The target is the POLO box domain of the inactive mouse kinase PLK5: WAPKWVDYSLKYGFGYQLSDGGSGVLFRDGSHMALRPQGGHVSYQPDQGTLWTFTLRDVPSPLRAKLAVLRLFACYMQR

The starting design is a 68-residue minibinder with three helices: SREALVRRAARLIRRYAERLPIAELRSSRSGRRVFRQMVREFREILDEYERGGGSAAEIFRFIAELIN

The two are predicted to dock like this:
Amino acid sequence: WAPKWVDYSLKYGFGYQLSDGGSGVLFRDGSHMALRPQGGHVSYQPDQGTLWTFTLRDVPSPLRAKLAVLRLFACYMQR
Amino acid sequence: SREALVRRAARLIRRYAERLPIAELRSSRSGRRVFRQMVREFREILDEYERGGGSAAEIFRFIAELIN
């Protein structure tokens, strides 16, 4: 009903942090990756594609560099 | 230069992208240890980048553009 996450990522650069503690990054190829507040689940949506959900241990090899960027961003995101 | 620091950060991230999954498969503790190591090494790059007048938001944006 009120999609809070998408609006922030597109307006203010490549990454965002939400009030619930979740984080996300928009990559140059149009894909979007997000981490849940507790950090155990990762969602990934390629540009013009289906949303996928993984645990941290199950992220496919091609996505691991993006995950590393997202985890660093979430670590250094402050308020 | 700032451009060189961005490239160093991208290389760091690619290197740790290979190590992190292996460490996570071994144990949660191993995964956290390797991630903290990546954070420490990245912090050194970020500190140098900020001393040169850049910002964390800026370097993360450029890194995201280089990855892939």

The site centres on a helical stretch of the target, where V69, L72, F73 and Y76 form a largely hydrophobic surface beside F14 and F27. The target's R28, D29, R57, R64 and R71 give it a charged rim. Every structure and outcome here is computed, and none comes from a binding measurement.

What happens if we substitute N to D at position 68, the binder's last residue?

Result: The candidate ranks far lower. N68 only brushes the target's D29 and K66, and with aspartate there no reliable pose emerges. Repulsion between the new carboxylate and D29 is a plausible cause.

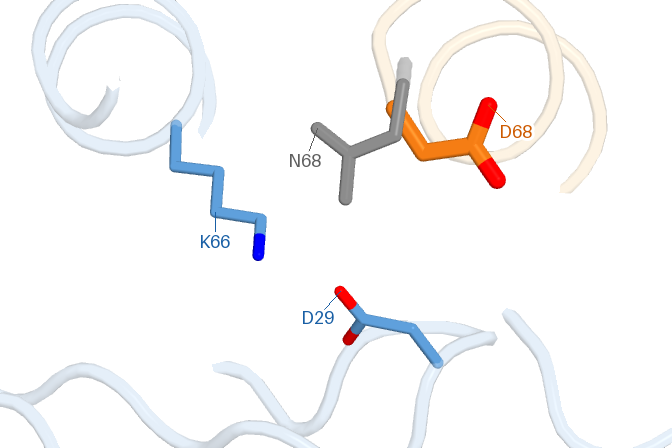
N to D at position 68 beside target D29 and K66, with the old side chain gray, the new one orange and target residues blue. Dashes in these pictures mark polar contacts in a single prediction; the text follows the consensus of the predictions, so the two can differ.

What about F to L at position 60, in the third helix?

Result: This is probably a predicted loss. F60 reaches the target's F14, L72, F73 and Y76, whereas leucine keeps only F73, and nearby contacts rearrange. The smaller side chain seems unable to span this aromatic patch.

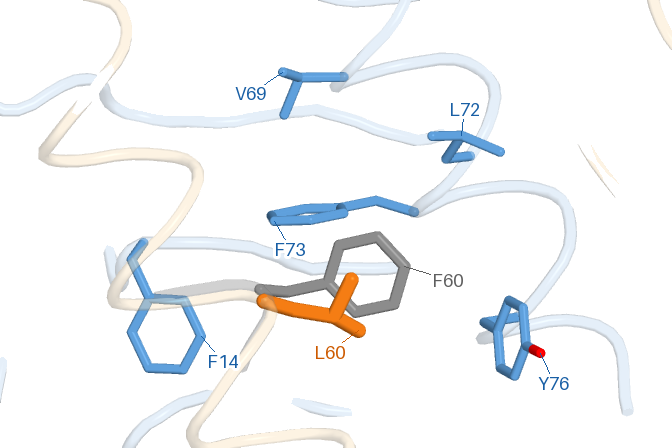
F to L at position 60, with target F14, L72, F73 and Y76.

How does the binder respond to F to W at position 35, F to V at position 60 and I to Y at position 67?

Result: It becomes a far poorer predicted binder, with no dependable placement. Originally, F35 lies against target R71 and C75, F60 covers the aromatic patch, and I67 meets target A65, K66 and V69. Resizing all three may spoil the fit, but we cannot single one out.

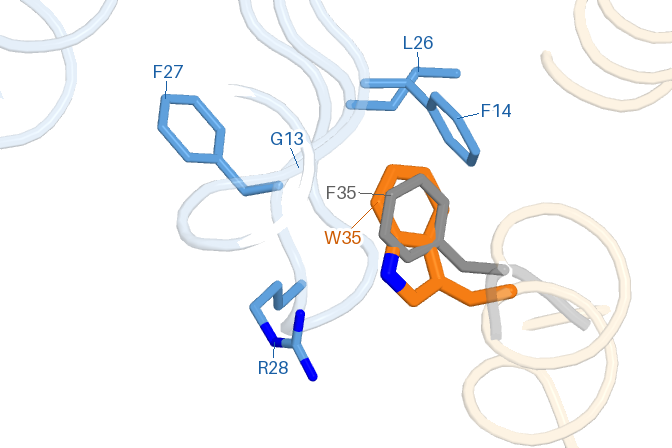
F to W at position 35, with the old binder laid onto the new pose and target F14, F27 and R28 drawn.

What follows from E to H at position 24, V to R at position 39, R to F at position 43 and I to M at position 67?

Result: The predicted loss is large, and the pose is uncertain. E24 gives up the charge that pairs with target R71, while an arginine replaces the valine against target C75. Extra positive charge may be unwelcome here, though the substitutions at 43, near target Y76, and at 67 could also contribute.

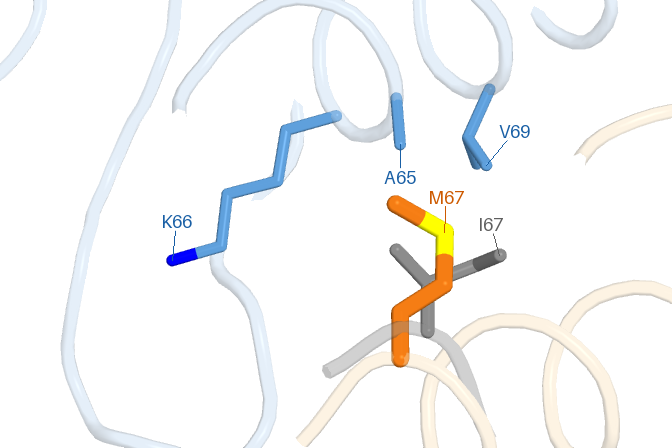
I to M at position 67, with target A65, K66 and V69.

Where do V to L at position 39, A to M at position 57, E to D at position 65 and N to S at position 68 take us?

Result: The candidate ranks higher and replaces the starting design as the running best, carrying all four forward. M57 rests against target F14, which alanine hardly reaches. D65 adds a salt bridge to target R28, S68 settles against target D29, and L39 keeps the contact with target C75. Fuller packing and charge pairing may both help.

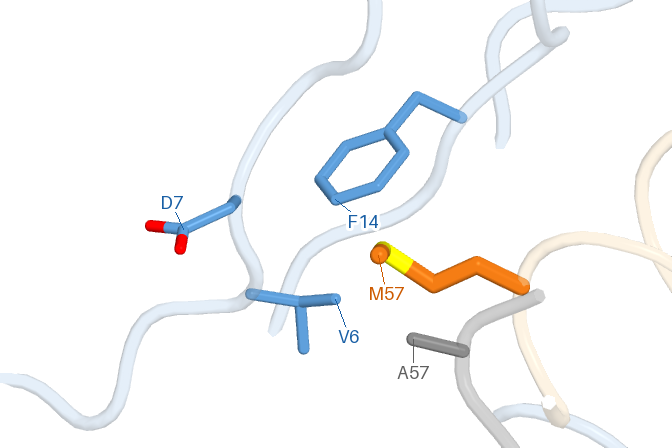
A to M at position 57, with target V6, D7 and F14.

What do we expect from E to K at position 24, L to V at position 39, F to M at position 42 and A to F at position 64?

Result: The modelled interface deteriorates sharply, leaving no trustworthy pose. Lysine reverses the charge facing target R71, and phenylalanine may crowd the spot where A64 meets target F27. The side chains against target C75 and L72 change too, so the cause stays open.

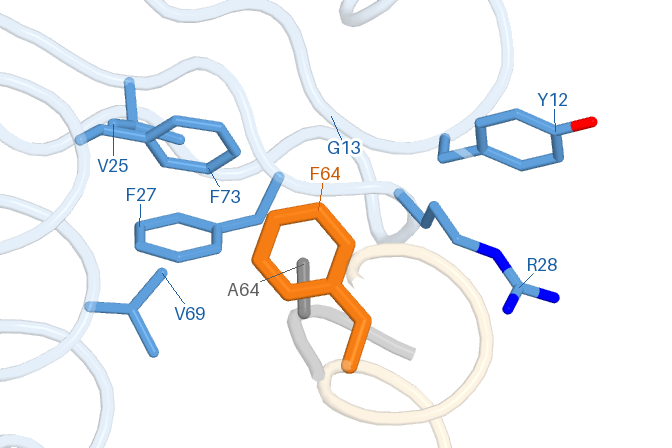
A to F at position 64, with target F27, R28, V69 and F73.

How about I to M at position 13, E to A at position 18, P to W at position 21 and F to Q at position 35?

Result: This one ranks lower, and its pose shifts. M13 meets target A68, V69 and L72, and W21 adds target R57, while A18 loses a faint contact with target R64. Q35 only grazes target R71, and the binder's M38 and L39 leave target L72 and C75. Loosening the second helix may outweigh the new contacts.

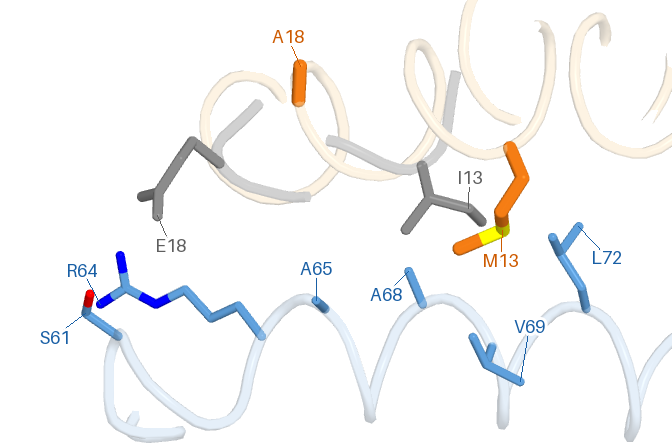
I to M at position 13 and E to A at position 18, with target R64, A68, V69 and L72.

What comes of F to Y at position 35, M to L at position 38, R to V at position 61 and I to F at position 67?

Result: We get a poorer predicted binder. Y35 hydrogen-bonds to the backbone of target R71 but loses C75, and F67 loses target K66. L38 keeps target L72, while position 61 trades target Y12 and G13 for F14. The binder's R43 also comes close to target R79, so repulsion may compound the lost packing.

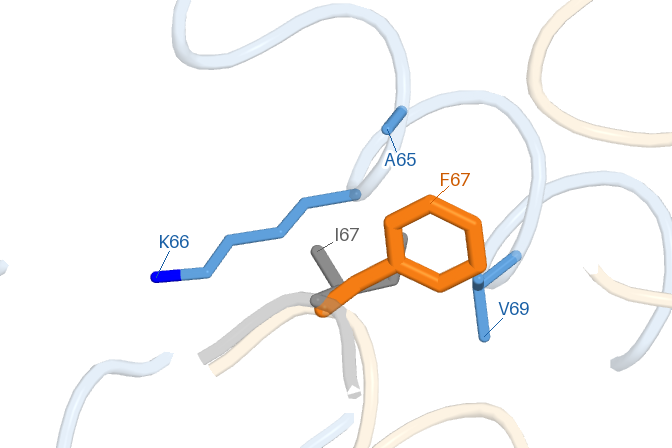
I to F at position 67, with target A65, K66 and V69.

What if we combine E to T at position 18, L to T at position 20, L to Q at position 25 and I to E at position 67?

Result: The candidate ranks far lower and cannot be placed reliably. In the running best, E18 skims target R64, and L20 and L25 lie against target R71 and R57. A charge where I67 meets target A65 and V69 is a reasonable suspect, although it is not isolated here.

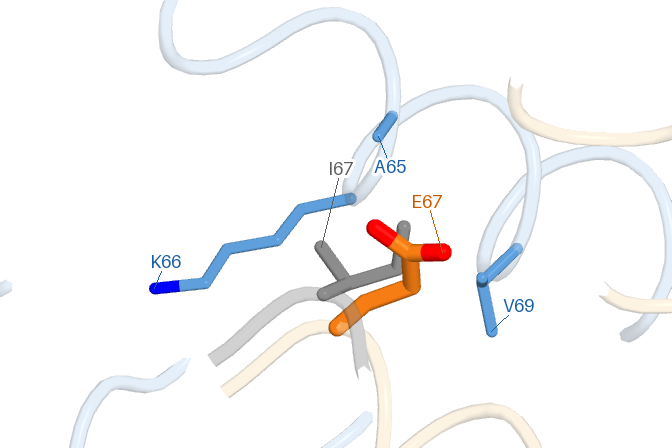
I to E at position 67, with target A65, K66 and V69.

What does L to Y at position 46 do on its own?

Result: It brings a large predicted loss. L46 sits against target Y76, and with tyrosine no convincing pose remains. The larger, polar-tipped ring may fit poorly at the interface or within the binder's own bundle.

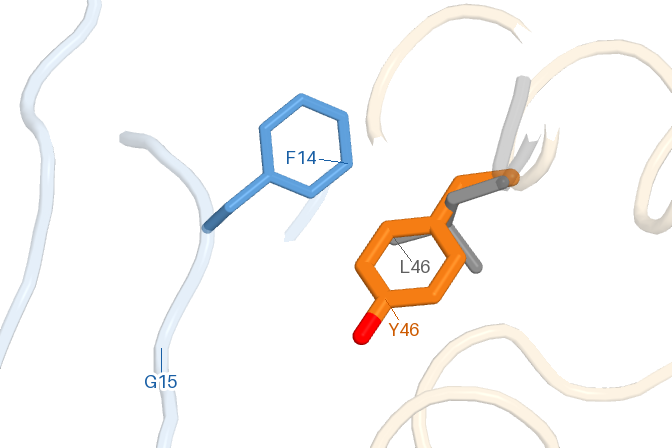
L to Y at position 46, with the old binder laid onto the new pose and target F14 and G15 drawn.

And I to K at position 67, by itself?

Result: The modelled interface deteriorates badly, and the pose becomes unreliable. Isoleucine offers a branched hydrocarbon to target A65, K66 and V69. Burying a charge there is presumably costly, which also fits the earlier glutamate candidate.

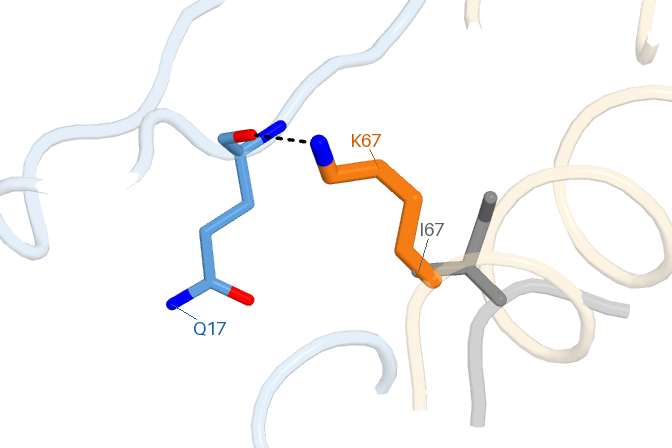
I to K at position 67, with the old binder laid onto the new pose and target Q17 drawn.

How does P to H at position 21, in the first helix, fare?

Result: It ranks far higher and becomes the running best. Proline simply rests against target R64, whereas histidine keeps that contact and adds a hydrogen bond. The binder's F35 gains target L72, although L46 and S68 lose target Y76 and D29. The new bond is a likely reason, and removing proline may also relax the helix.

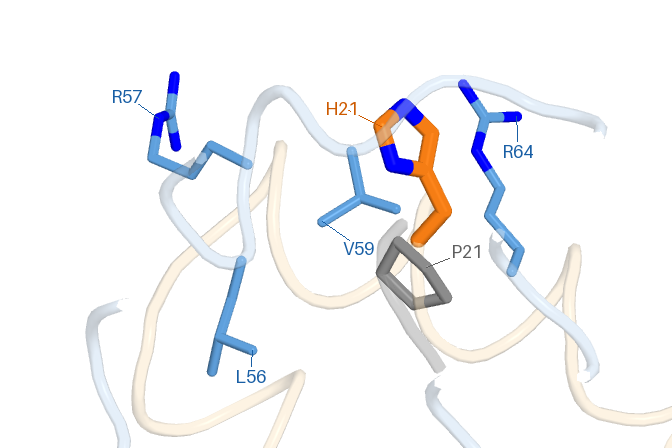
P to H at position 21, with target L56, R57, V59 and R64.

What about I to V at position 13, G to A at position 31 and G to L at position 52?

Result: The ranking is essentially unchanged, so the running best stays. V13 keeps target A65 and V69 but no longer reaches L72. Positions 31 and 52 make no lasting target contact before or after.

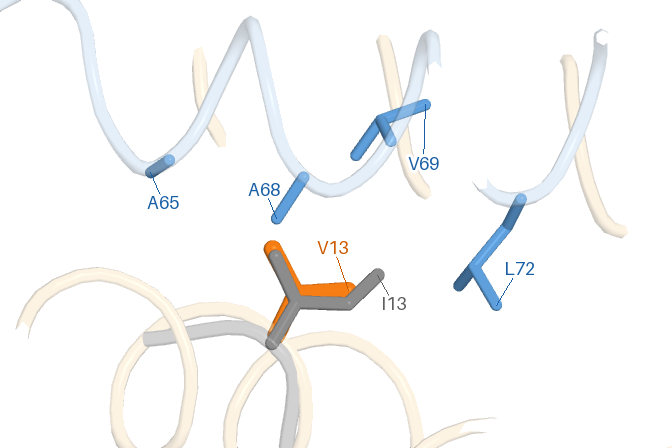
I to V at position 13, with target A65, A68, V69 and L72.

What happens with L to Q at position 25, F to E at position 35 and R to L at position 43?

Result: A slight predicted gain makes this the running best. E35 loses target L72 but stays against R71 and C75, adding a salt bridge to R71. L43 reaches target Y76, where arginine has no steady contact, and Q25 hydrogen-bonds to the backbone of target R57, the partner of the old leucine. Charge pairing and new packing may share the credit.

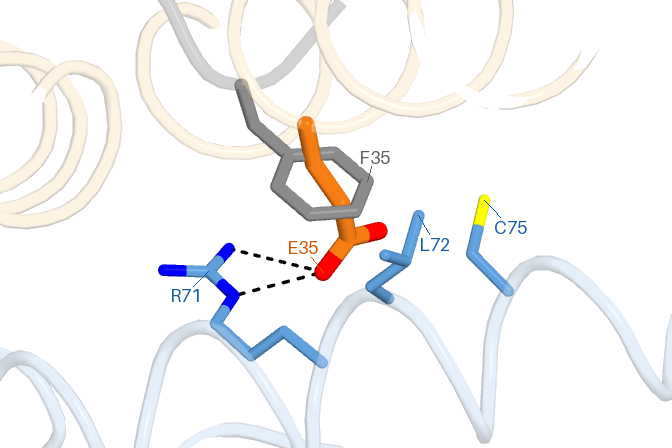
F to E at position 35, with target R71, L72 and C75.

This last candidate is the best overall, with a confidently modelled interface, and it ranks far higher than the starting design: SREALVRRAARLIRRYAERLHIAEQRSSRSGRRVERQMLREFLEILDEYERGGGSAMEIFRFIADLIS

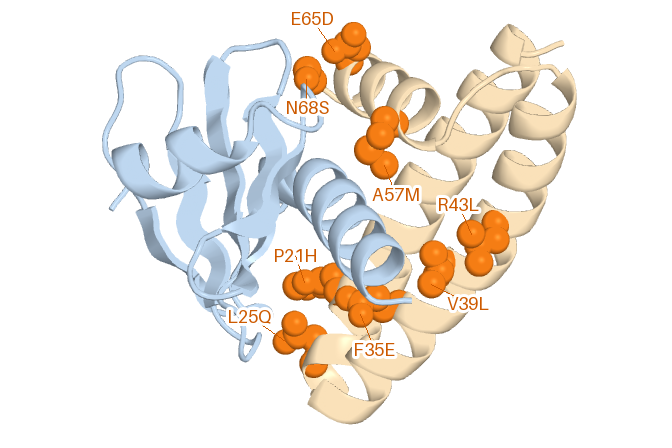
The whole final complex, with the target pale blue, the binder pale orange and side chains that differ from the start as orange spheres.

What, then, does this target want? The predictions favor a hydrophobic centre, with the binder's aromatic F60 spanning target F14, L72, F73 and Y76, and its I67 against target A65, K66 and V69. Nonpolar side chains at binder positions 13, 38, 39 and 42 surround target L72, while those at 43, 46 and 57 meet the target's aromatic rings.

At the rim, they favor partners for the target's arginines. The best supported is histidine at position 21, hydrogen-bonded to R64. Acids at 24 and 35 face R71 and another at 65 faces R28, though their support comes from combined substitutions.

The predictions argue against lysine at 67, aspartate at 68, tyrosine at 46 and probably a smaller side chain at 60. Less directly, they discourage other replacements of I67, a positive charge at 24 and bulk at 64.